# Mutating a minibinder against a PepSY domain protein

The starting design is an 86-residue minibinder modelled against a PepSY domain-containing protein from Rhodospirillales. Its third strand pairs with a target strand, its second helix rests against a target helix, and its first two strands meet the target's N-terminal segment. All structures and effects here come from a model, and are plausible but untested predictions.

Target sequence: MILSIRSRPILAAGALAFTLAASPALADDPPPANAQPLSQIIQTLEQQIDVAYFEEIEWNDGRWEVEYIGDDGRKREVHVDPTTAQITERN

Starting binder: QNFKLFLDLPKDPGAPAEIEYENDEDGERLPPELLSSENLAGYSAAEIIELFENSAFLKSFDIERIKLIEDSDKLKVYEIEFWRRQ

In silico complex, binder last:
Amino acid sequence: MILSIRSRPILAAGALAFTLAASPALADDPPPANAQPLSQIIQTLEQQIDVAYFEEIEWNDGRWEVEYIGDDGRKREVHVDPTTAQITERN
Amino acid sequence: QNFKLFLDLPKDPGAPAEIEYENDEDGERLPPELLSSENLAGYSAAEIIELFENSAFLKSFDIERIKLIEDSDKLKVYEIEFWRRQ
């Protein structure tokens, strides 16, 4: 298999260079050193909740925020503690 | 310091996954072995994320966000945003 590499113009061209670098610390601190890897967090989610597919997984406010579509076709959101993998539903 | 890539996951079971970079003129940011030797059909989301976590090319980066940005008849596209640590 040959790795295919290509640019997607819709991302940069559409932005019109308004990605202002002056934003102060919008991103949270990275996960702490004792956090589980994200792959392990997601494995725990896949085992404990009915995920058909994920729509967004984001590190925010010291935790993982996960939006997914359930097997029933409904969109749901959970927050997951990065150290314990404890799941909190936000619907 | 942040960069993005796009993971193209074809819905055709025989088609390989592809990595695309954000509007980079040369387009090359990942070592070929990350996906060139992998057929991702049947991989769970956790297994795919683990491939990124174990990549030597990405060892100085953390995943910040994964977002589904396209879901068509032919493929899903996930935007993956990383931030650099050290």
């Amino acid at each position: 298999m040959i790795l295919s590499i290509r640019s997607r113009p819709i991302l940069a061209a559409g932005a019109l260079a308004f990605t202002l670098a002056a934003s102060p610390a919008l991103a949270d601190d990275p996960p702490p050193a004792n956090a589980q890897p994200l792959s392990q967090i997601i494995q725990t989610l896949e085992q404990q909740i009915d995920v058909a597919y994920f729509e967004e997984i984001e590190w925010n406010d010291g935790r993982w925020e996960v939006e997914y579509i359930g097997d029933d076709g409904r969109k749901r959101e959970v927050h997951v503690d990065p150290t314990t993998a404890q799941i909190t539903e936000r619907n | 310091q942040n960069f993005k890539l796009f993971l193209d996951l074809p819905k055709d079971p025989g088609a390989p996954a592809e990595i695309e970079y954000e509007n980079d003129e040369d387009g090359e940011r990942l070592p070929p072995e990350l996906l060139s030797s992998e057929n991702l059909a049947g991989y769970s989301a956790a297994e795919i994320i683990e491939l990124f976590e174990n990549s030597a090319f990405l060892k100085s980066f953390d995943i910040e966000r994964i977002k589904l940005i396209e879901d068509s008849d032919k493929l899903k596209v996930y935007e993956i945003e990383f931030w650099r640590r050290q």

Mutations are always in the binder. Each variant is compared with the parent sequence, the best design up to that point.

## E20Y and I66F

Binder Glu20 forms salt bridges with target Arg6 and Arg8, while Ile66, in the third strand, pairs with target Ile57. What do aromatic replacements do?

The variant is computed to be neutral. Tyr20 loses the salt bridges, which therefore seem dispensable, and Phe66 keeps both the backbone pairing and the side-chain contact.

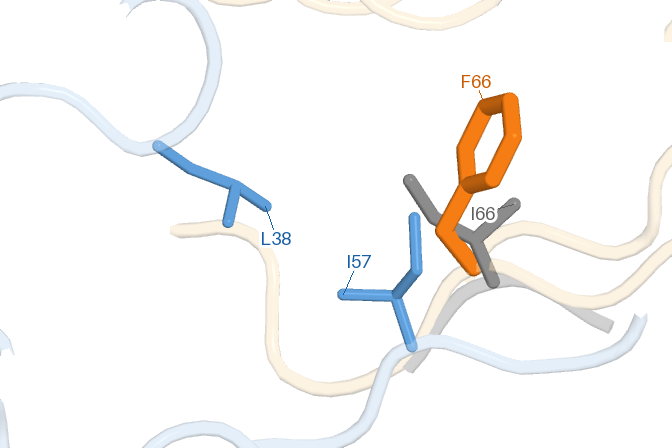
I66F near target Leu38 and Ile57, with the old side chain gray, the new one orange and target residues blue. Here and below, any dashes link polar atoms that lie close in one sampled model; the text follows the consensus of the predictions, so the two can differ.

## I49Y and E50Y

In the binder's second helix, Ile49 nestles against target Leu38, Ser39 and Ile42, and Glu50 touches Ser39. How do two tyrosines fare?

They are computed to be strongly unfavorable. Tyr49 loses target Leu38, and Tyr50 only grazes Ser39. A large ring probably fits this hydrophobic patch less well than isoleucine.

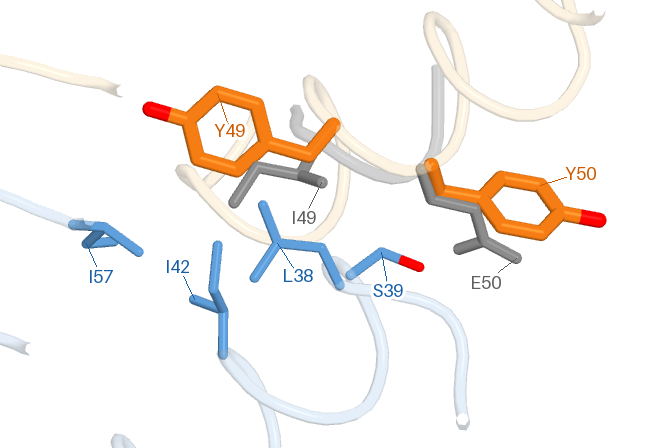
I49Y and E50Y near target Leu38, Ser39, Ile42 and Ile57.

## F6M and E22Y

Binder Phe6 touches target Arg8 and Leu11, and Glu22 also meets Leu11. What follows from replacing both?

The computed effect is negligible. The binder shifts and neither new residue holds a contact, suggesting that the original contacts contribute little here.

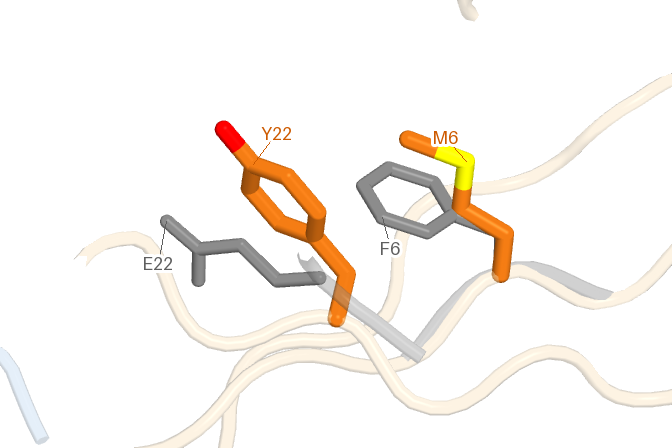
F6M and E22Y, with the old binder overlaid on the new pose and no target residue close enough to draw.

## A45M and A46T

Binder Ala45 touches target Phe54 and hydrogen-bonds through its backbone to Glu46, while Ala46 meets target Ile42 and Gln43. Do larger side chains matter?

The pair comes out neutral in the model. Met45 reaches target Ile42 and Ile57, and Thr46 hydrogen-bonds to Gln43 and Glu46, but binder Tyr78 loses its bond to target Phe54. Added contacts need not improve a design.

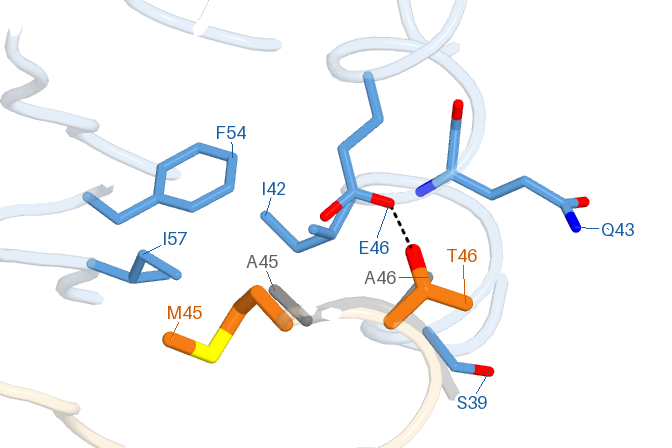
A45M and A46T near target Ile42, Gln43, Glu46, Phe54 and Ile57.

## L30M and I49W

Binder Leu30 has no stable target contact, whereas Ile49 sits on target Leu38, Ser39 and Ile42. What happens with methionine and tryptophan?

The result is computed to be unfavorable. Met30 stays off the interface, and Trp49, like tyrosine, loses target Leu38. Bulk at 49 is the likelier cause.

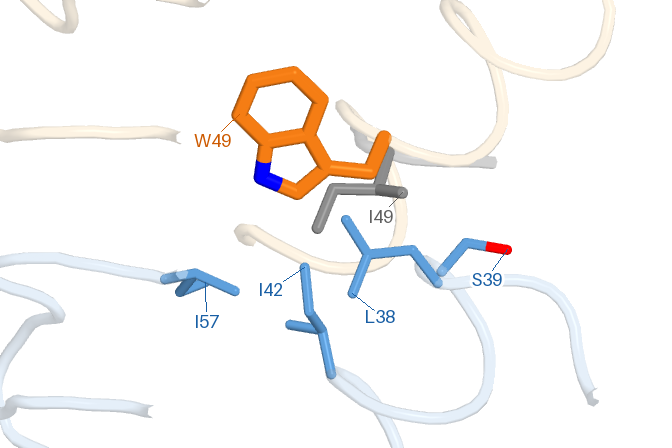
I49W near target Leu38, Ser39, Ile42 and Ile57.

## E64Y and Y78F

Binder Glu64 pairs backbones with target Trp59, and Tyr78 hydrogen-bonds to the backbone of target Phe54. How does this exchange fare?

No appreciable change is computed. Tyr64 keeps the pairing, which needs no particular side chain. Phe78 lacks the hydroxyl and loses its bond, at no evident net cost.

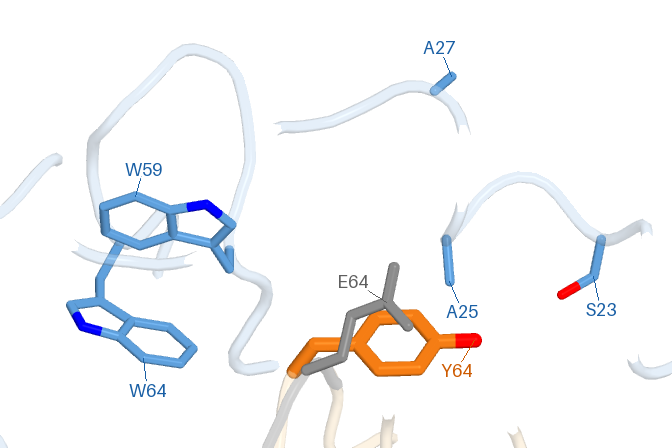
E64Y near target Ala27, Trp59 and Trp64.

## E50T and E64Y

Binder Glu50 touches target Ser39, and Glu64 pairs with target Trp59. What if tyrosine at 64 comes with threonine at 50?

This combination is also computed to be neutral. The pairing survives and Thr50 merely brushes target Ser39, so close contact at 50 seems optional.

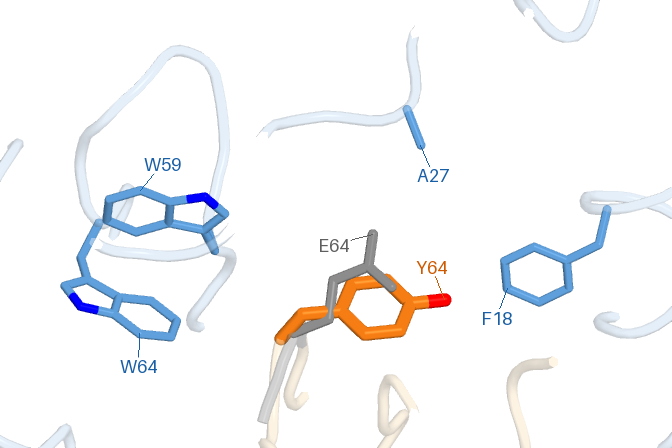
E64Y near target Phe18, Ala27, Trp59 and Trp64.

## S36K and A45L

Binder Ser36, in a loop, touches target Leu3, and Ala45 meets target Glu46 and Phe54. What do lysine and leucine bring?

The pair is computed to be favorable and joins the parent sequence. Lys36 holds no contact and Leu45 only skims target Phe54. The binder shifts, however, bringing its Glu53 against target Pro37 and Arg65 against target Glu56. Repositioning may explain the gain, but the mutated residues' own contacts do not.

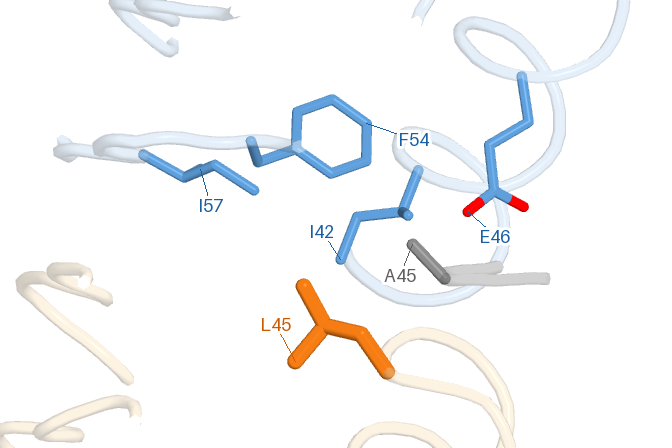
A45L near target Ile42, Glu46, Phe54 and Ile57.

## E18P and Y21V

Binder Glu18 lightly touches target Ser4 and Arg6, and Tyr21 brushes target Arg6, Ser7 and Arg8. How much do these positions matter?

Mutating them is computed to be very unfavorable. Both lose contact, the binder moves, and its Tyr78 leaves target Phe54. Proline lacks a backbone NH and may disturb the binder's second strand.

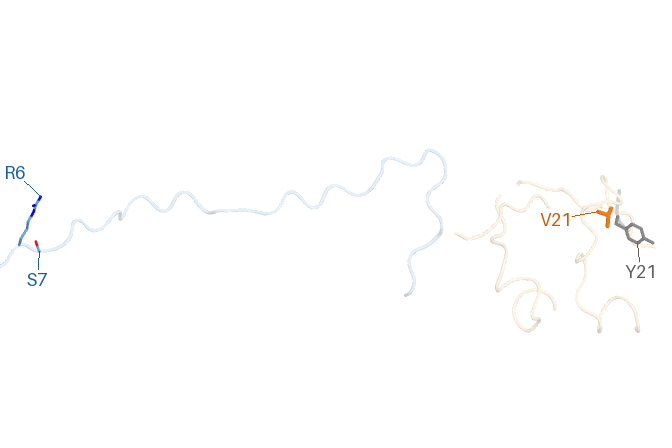
Y21V near target Arg6 and Ser7.

## E64R and F82S

Binder Glu64 pairs with target Trp59, while Phe82, in the fourth strand, makes no lasting target contact. What is the effect of arginine and serine?

The computed effect is unfavorable. Arg64 adds contact with target Trp59 and a hydrogen bond to the Asp28 backbone, but the pose changes. Removing Phe82 may weaken the binder's own packing.

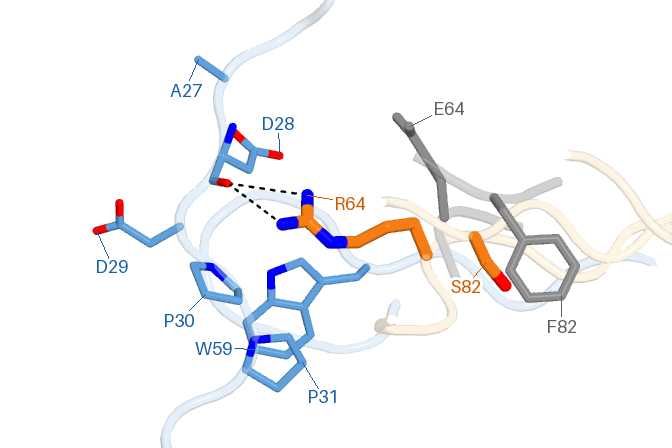
E64R and F82S near target Asp28, Pro30, Pro31 and Trp59.

## E22D and L68F

Binder Glu22 now has no stable contact, while Leu68 touches target Tyr53 and pairs with Glu55. How do aspartate and phenylalanine compare?

They prove strongly unfavorable in the model. Asp22 remains unengaged and Phe68 keeps leucine's contacts, but binder Lys76 and Tyr78 lose target Tyr53 and Phe54 as the pose shifts. The ring may crowd these neighbors away.

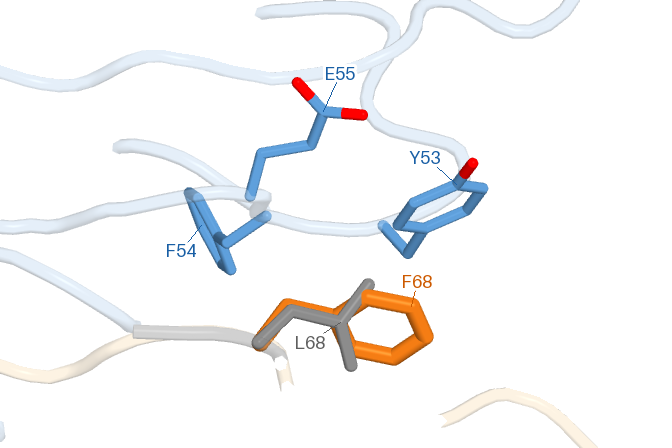
L68F near target Tyr53, Phe54 and Glu55.

## E64R and K67R

Binder Glu64 pairs with target Trp59, and Lys67 forms a salt bridge with target Glu56. What happens when both become arginine?

This variant is computed to be favorable, and both mutations enter the parent sequence. Arg64 again lies against target Trp59 and bonds to the Asp28 backbone, while Arg67 touches Glu56 without the salt bridge. Replacing glutamate plausibly suits this acidic surface. The earlier setback may thus reflect F82S, although E64R is never tested alone.

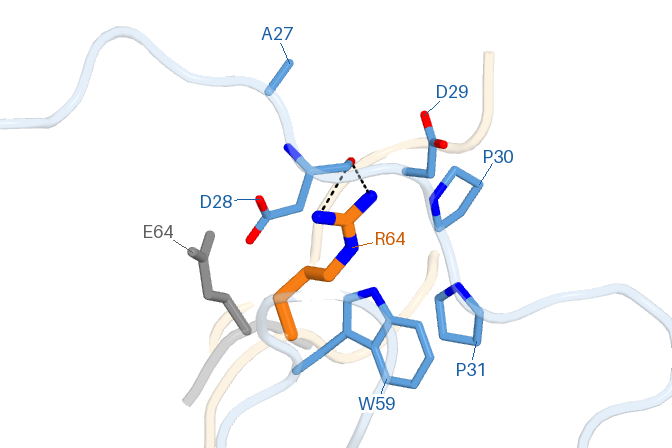
E64R near target Asp28, Asp29, Pro30, Pro31 and Trp59.

## A46S and R85K

Binder Ala46 rests on target Ile42, and Arg85 has no regular target partner. What do these conservative mutations do?

Together they are computed to be unfavorable. Ser46 adds contact with target Gln43 and a hydrogen bond to Glu46, Lys85 stays unengaged, and the binder shifts. The contacts do not explain the loss.

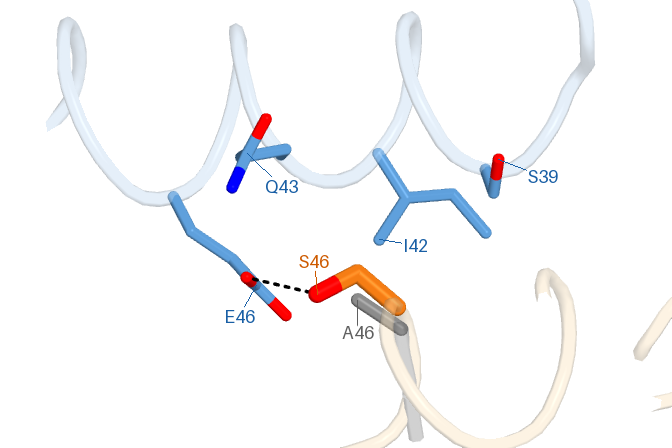
A46S near target Ile42, Gln43 and Glu46, with the old binder overlaid on the new pose.

## E53T and R64K

Binder Glu53 touches target Pro37 and hydrogen-bonds to the backbones of Leu38 and Ser39. Arg64 engages target Asp28 and Trp59. Can threonine and lysine stand in?

The swap is unfavorable by computation. Lys64 gains salt bridges to target Asp28 and Glu58, but Thr53 loses contact altogether. Glutamate probably caps the start of the target helix, where backbone NH groups welcome a carboxylate.

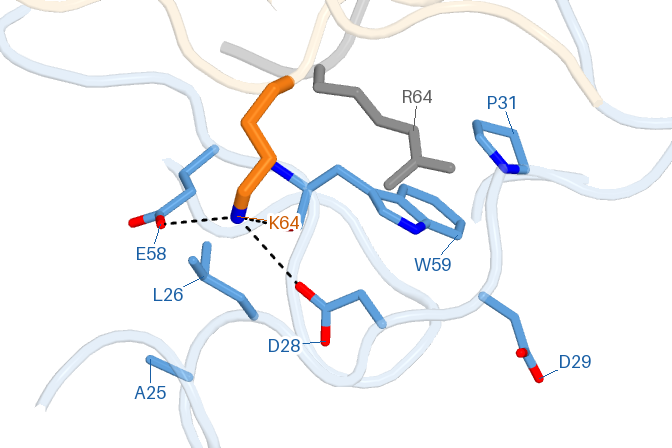
R64K near target Asp28, Glu58 and Trp59.

## E50V and Y78F

Binder Glu50 grazes target Ser39 and Gln43, while Tyr78 touches and hydrogen-bonds to target Phe54. What if both turn nonpolar?

An unfavorable change is computed. Val50 still skims target Ser39, Phe78 loses contact, and the binder moves. Since Y78F appeared earlier in a neutral variant, valine or the changed parent sequence may be responsible.

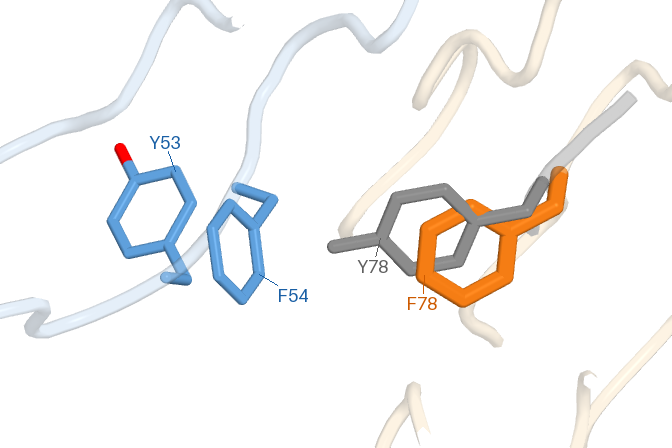
Y78F near target Tyr53 and Phe54.

## Y21V and A46S

Binder Tyr21 now lies against target Ile5 and Arg6 and pairs backbones with Arg6 and Arg8. Ala46 touches target Ile42. How do valine and serine fare?

The variant is computed to be unfavorable. Val21 keeps the pairing but loses the side-chain packing, a plausible cost. Ser46 again bonds to target Glu46, with no net benefit.

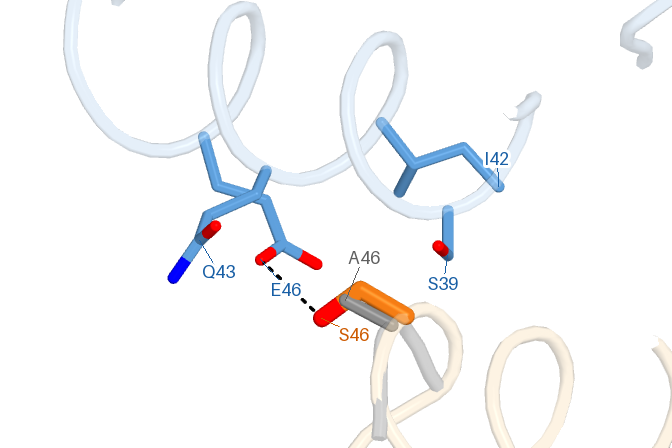
A46S near target Ser39, Ile42, Gln43 and Glu46.

## E18P and I63V

Binder Glu18 now forms a salt bridge with target Arg6, and Ile63 touches target Leu38. What follows from proline and valine?

The computed outcome is highly unfavorable. Val63 retains its contact, but Pro18 loses the bridge and the pose changes. Proline, shared with an earlier steep decline, is the likelier cause.

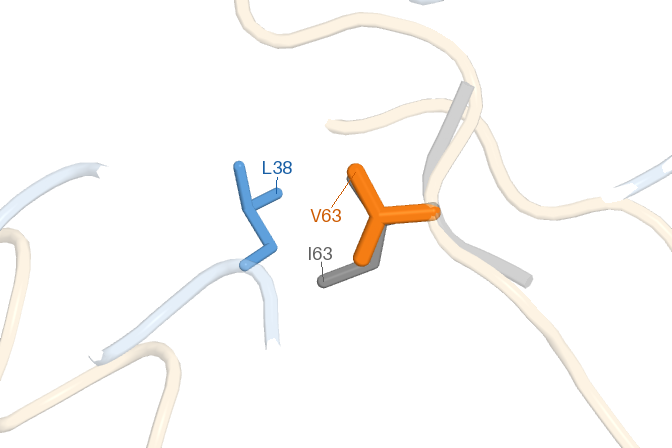
I63V near target Leu38, with the old binder overlaid on the new pose.

## E53K and R64P

Binder Glu53 bonds to target Leu38 and Ser39, and Arg64 engages target Asp28 and Trp59. What do lysine and proline do here?

These mutations are computed to be unfavorable. Lys53 keeps only target Pro37, and Pro64 only its backbone bond to Trp59. A positive charge is probably a poor partner for the start of a helix, though either loss could contribute.

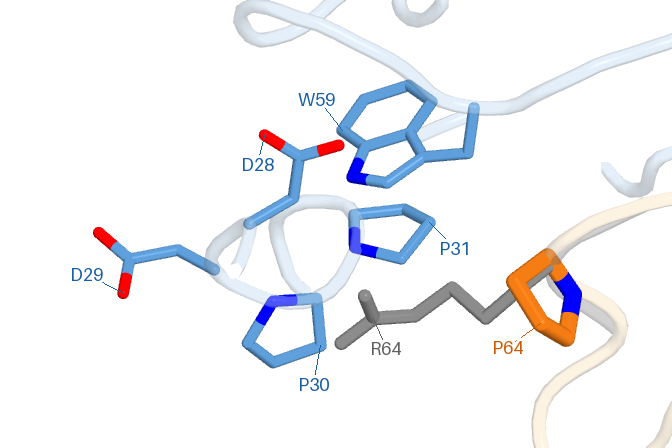
R64P near target Asp28, Pro31 and Trp59.

## F6T and E18D

Binder Phe6 touches target Arg8, and Glu18 bridges to target Arg6. What happens when both side chains shrink?

The effect is computed to be strongly unfavorable. Both lose contact and the binder shifts. Aspartate may be too short or, like proline, less suited to a strand. F6T could also contribute, although methionine was tolerated there.

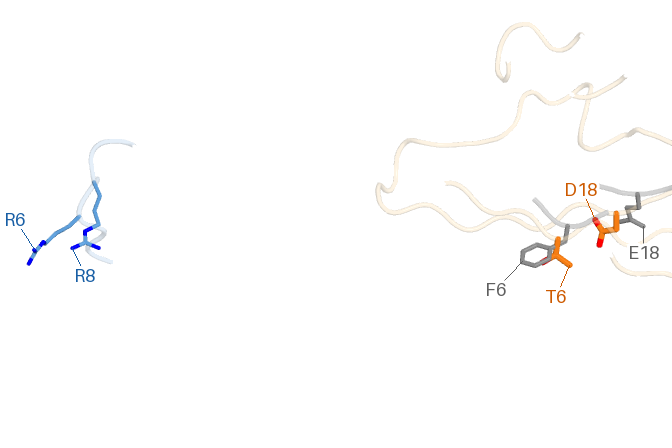
F6T and E18D near target Arg6 and Arg8.

## What the predictions favor

The best design carries S36K, A45L, E64R and K67R. It is computed to be more favorable than the start, with a confidently predicted interface.

Final binder: QNFKLFLDLPKDPGAPAEIEYENDEDGERLPPELLKSENLAGYSLAEIIELFENSAFLKSFDIRRIRLIEDSDKLKVYEIEFWRRQ

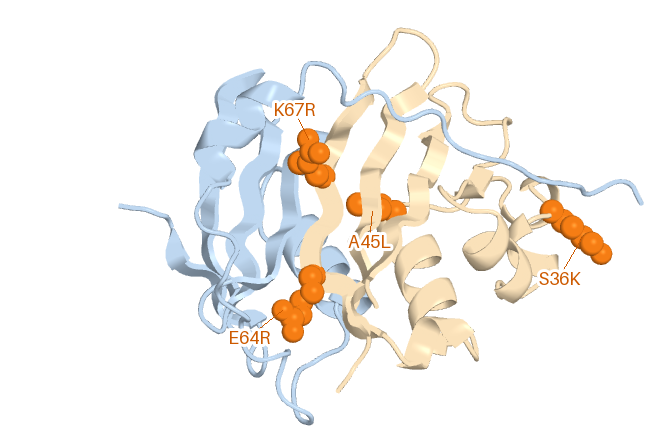
The final complex, with the target pale blue, the binder pale orange and side chains that differ from the start as orange spheres.

Because mutations came in pairs, preferences at single positions are inferences. The predictions favor backbone pairing of binder residues 64, 66 and 68 with target Trp59, Ile57 and Glu55. Along this acidic edge they favor arginines at 64 and 67 together, and leucine over phenylalanine at 68.

Against the target helix, the binder does best with a branched aliphatic Ile49 on target Leu38 and Ile42, and a carboxylate at 53 to cap the helix. Lys36 and Leu45 help as a pair, and alanine suffices at 46. Near target Arg6, the predictions favor binder Glu18 and an aromatic Tyr21.

They argue against large rings at 49, serine at 46, proline or aspartate at 18, and removing Phe82, even though it has no lasting contact with the target.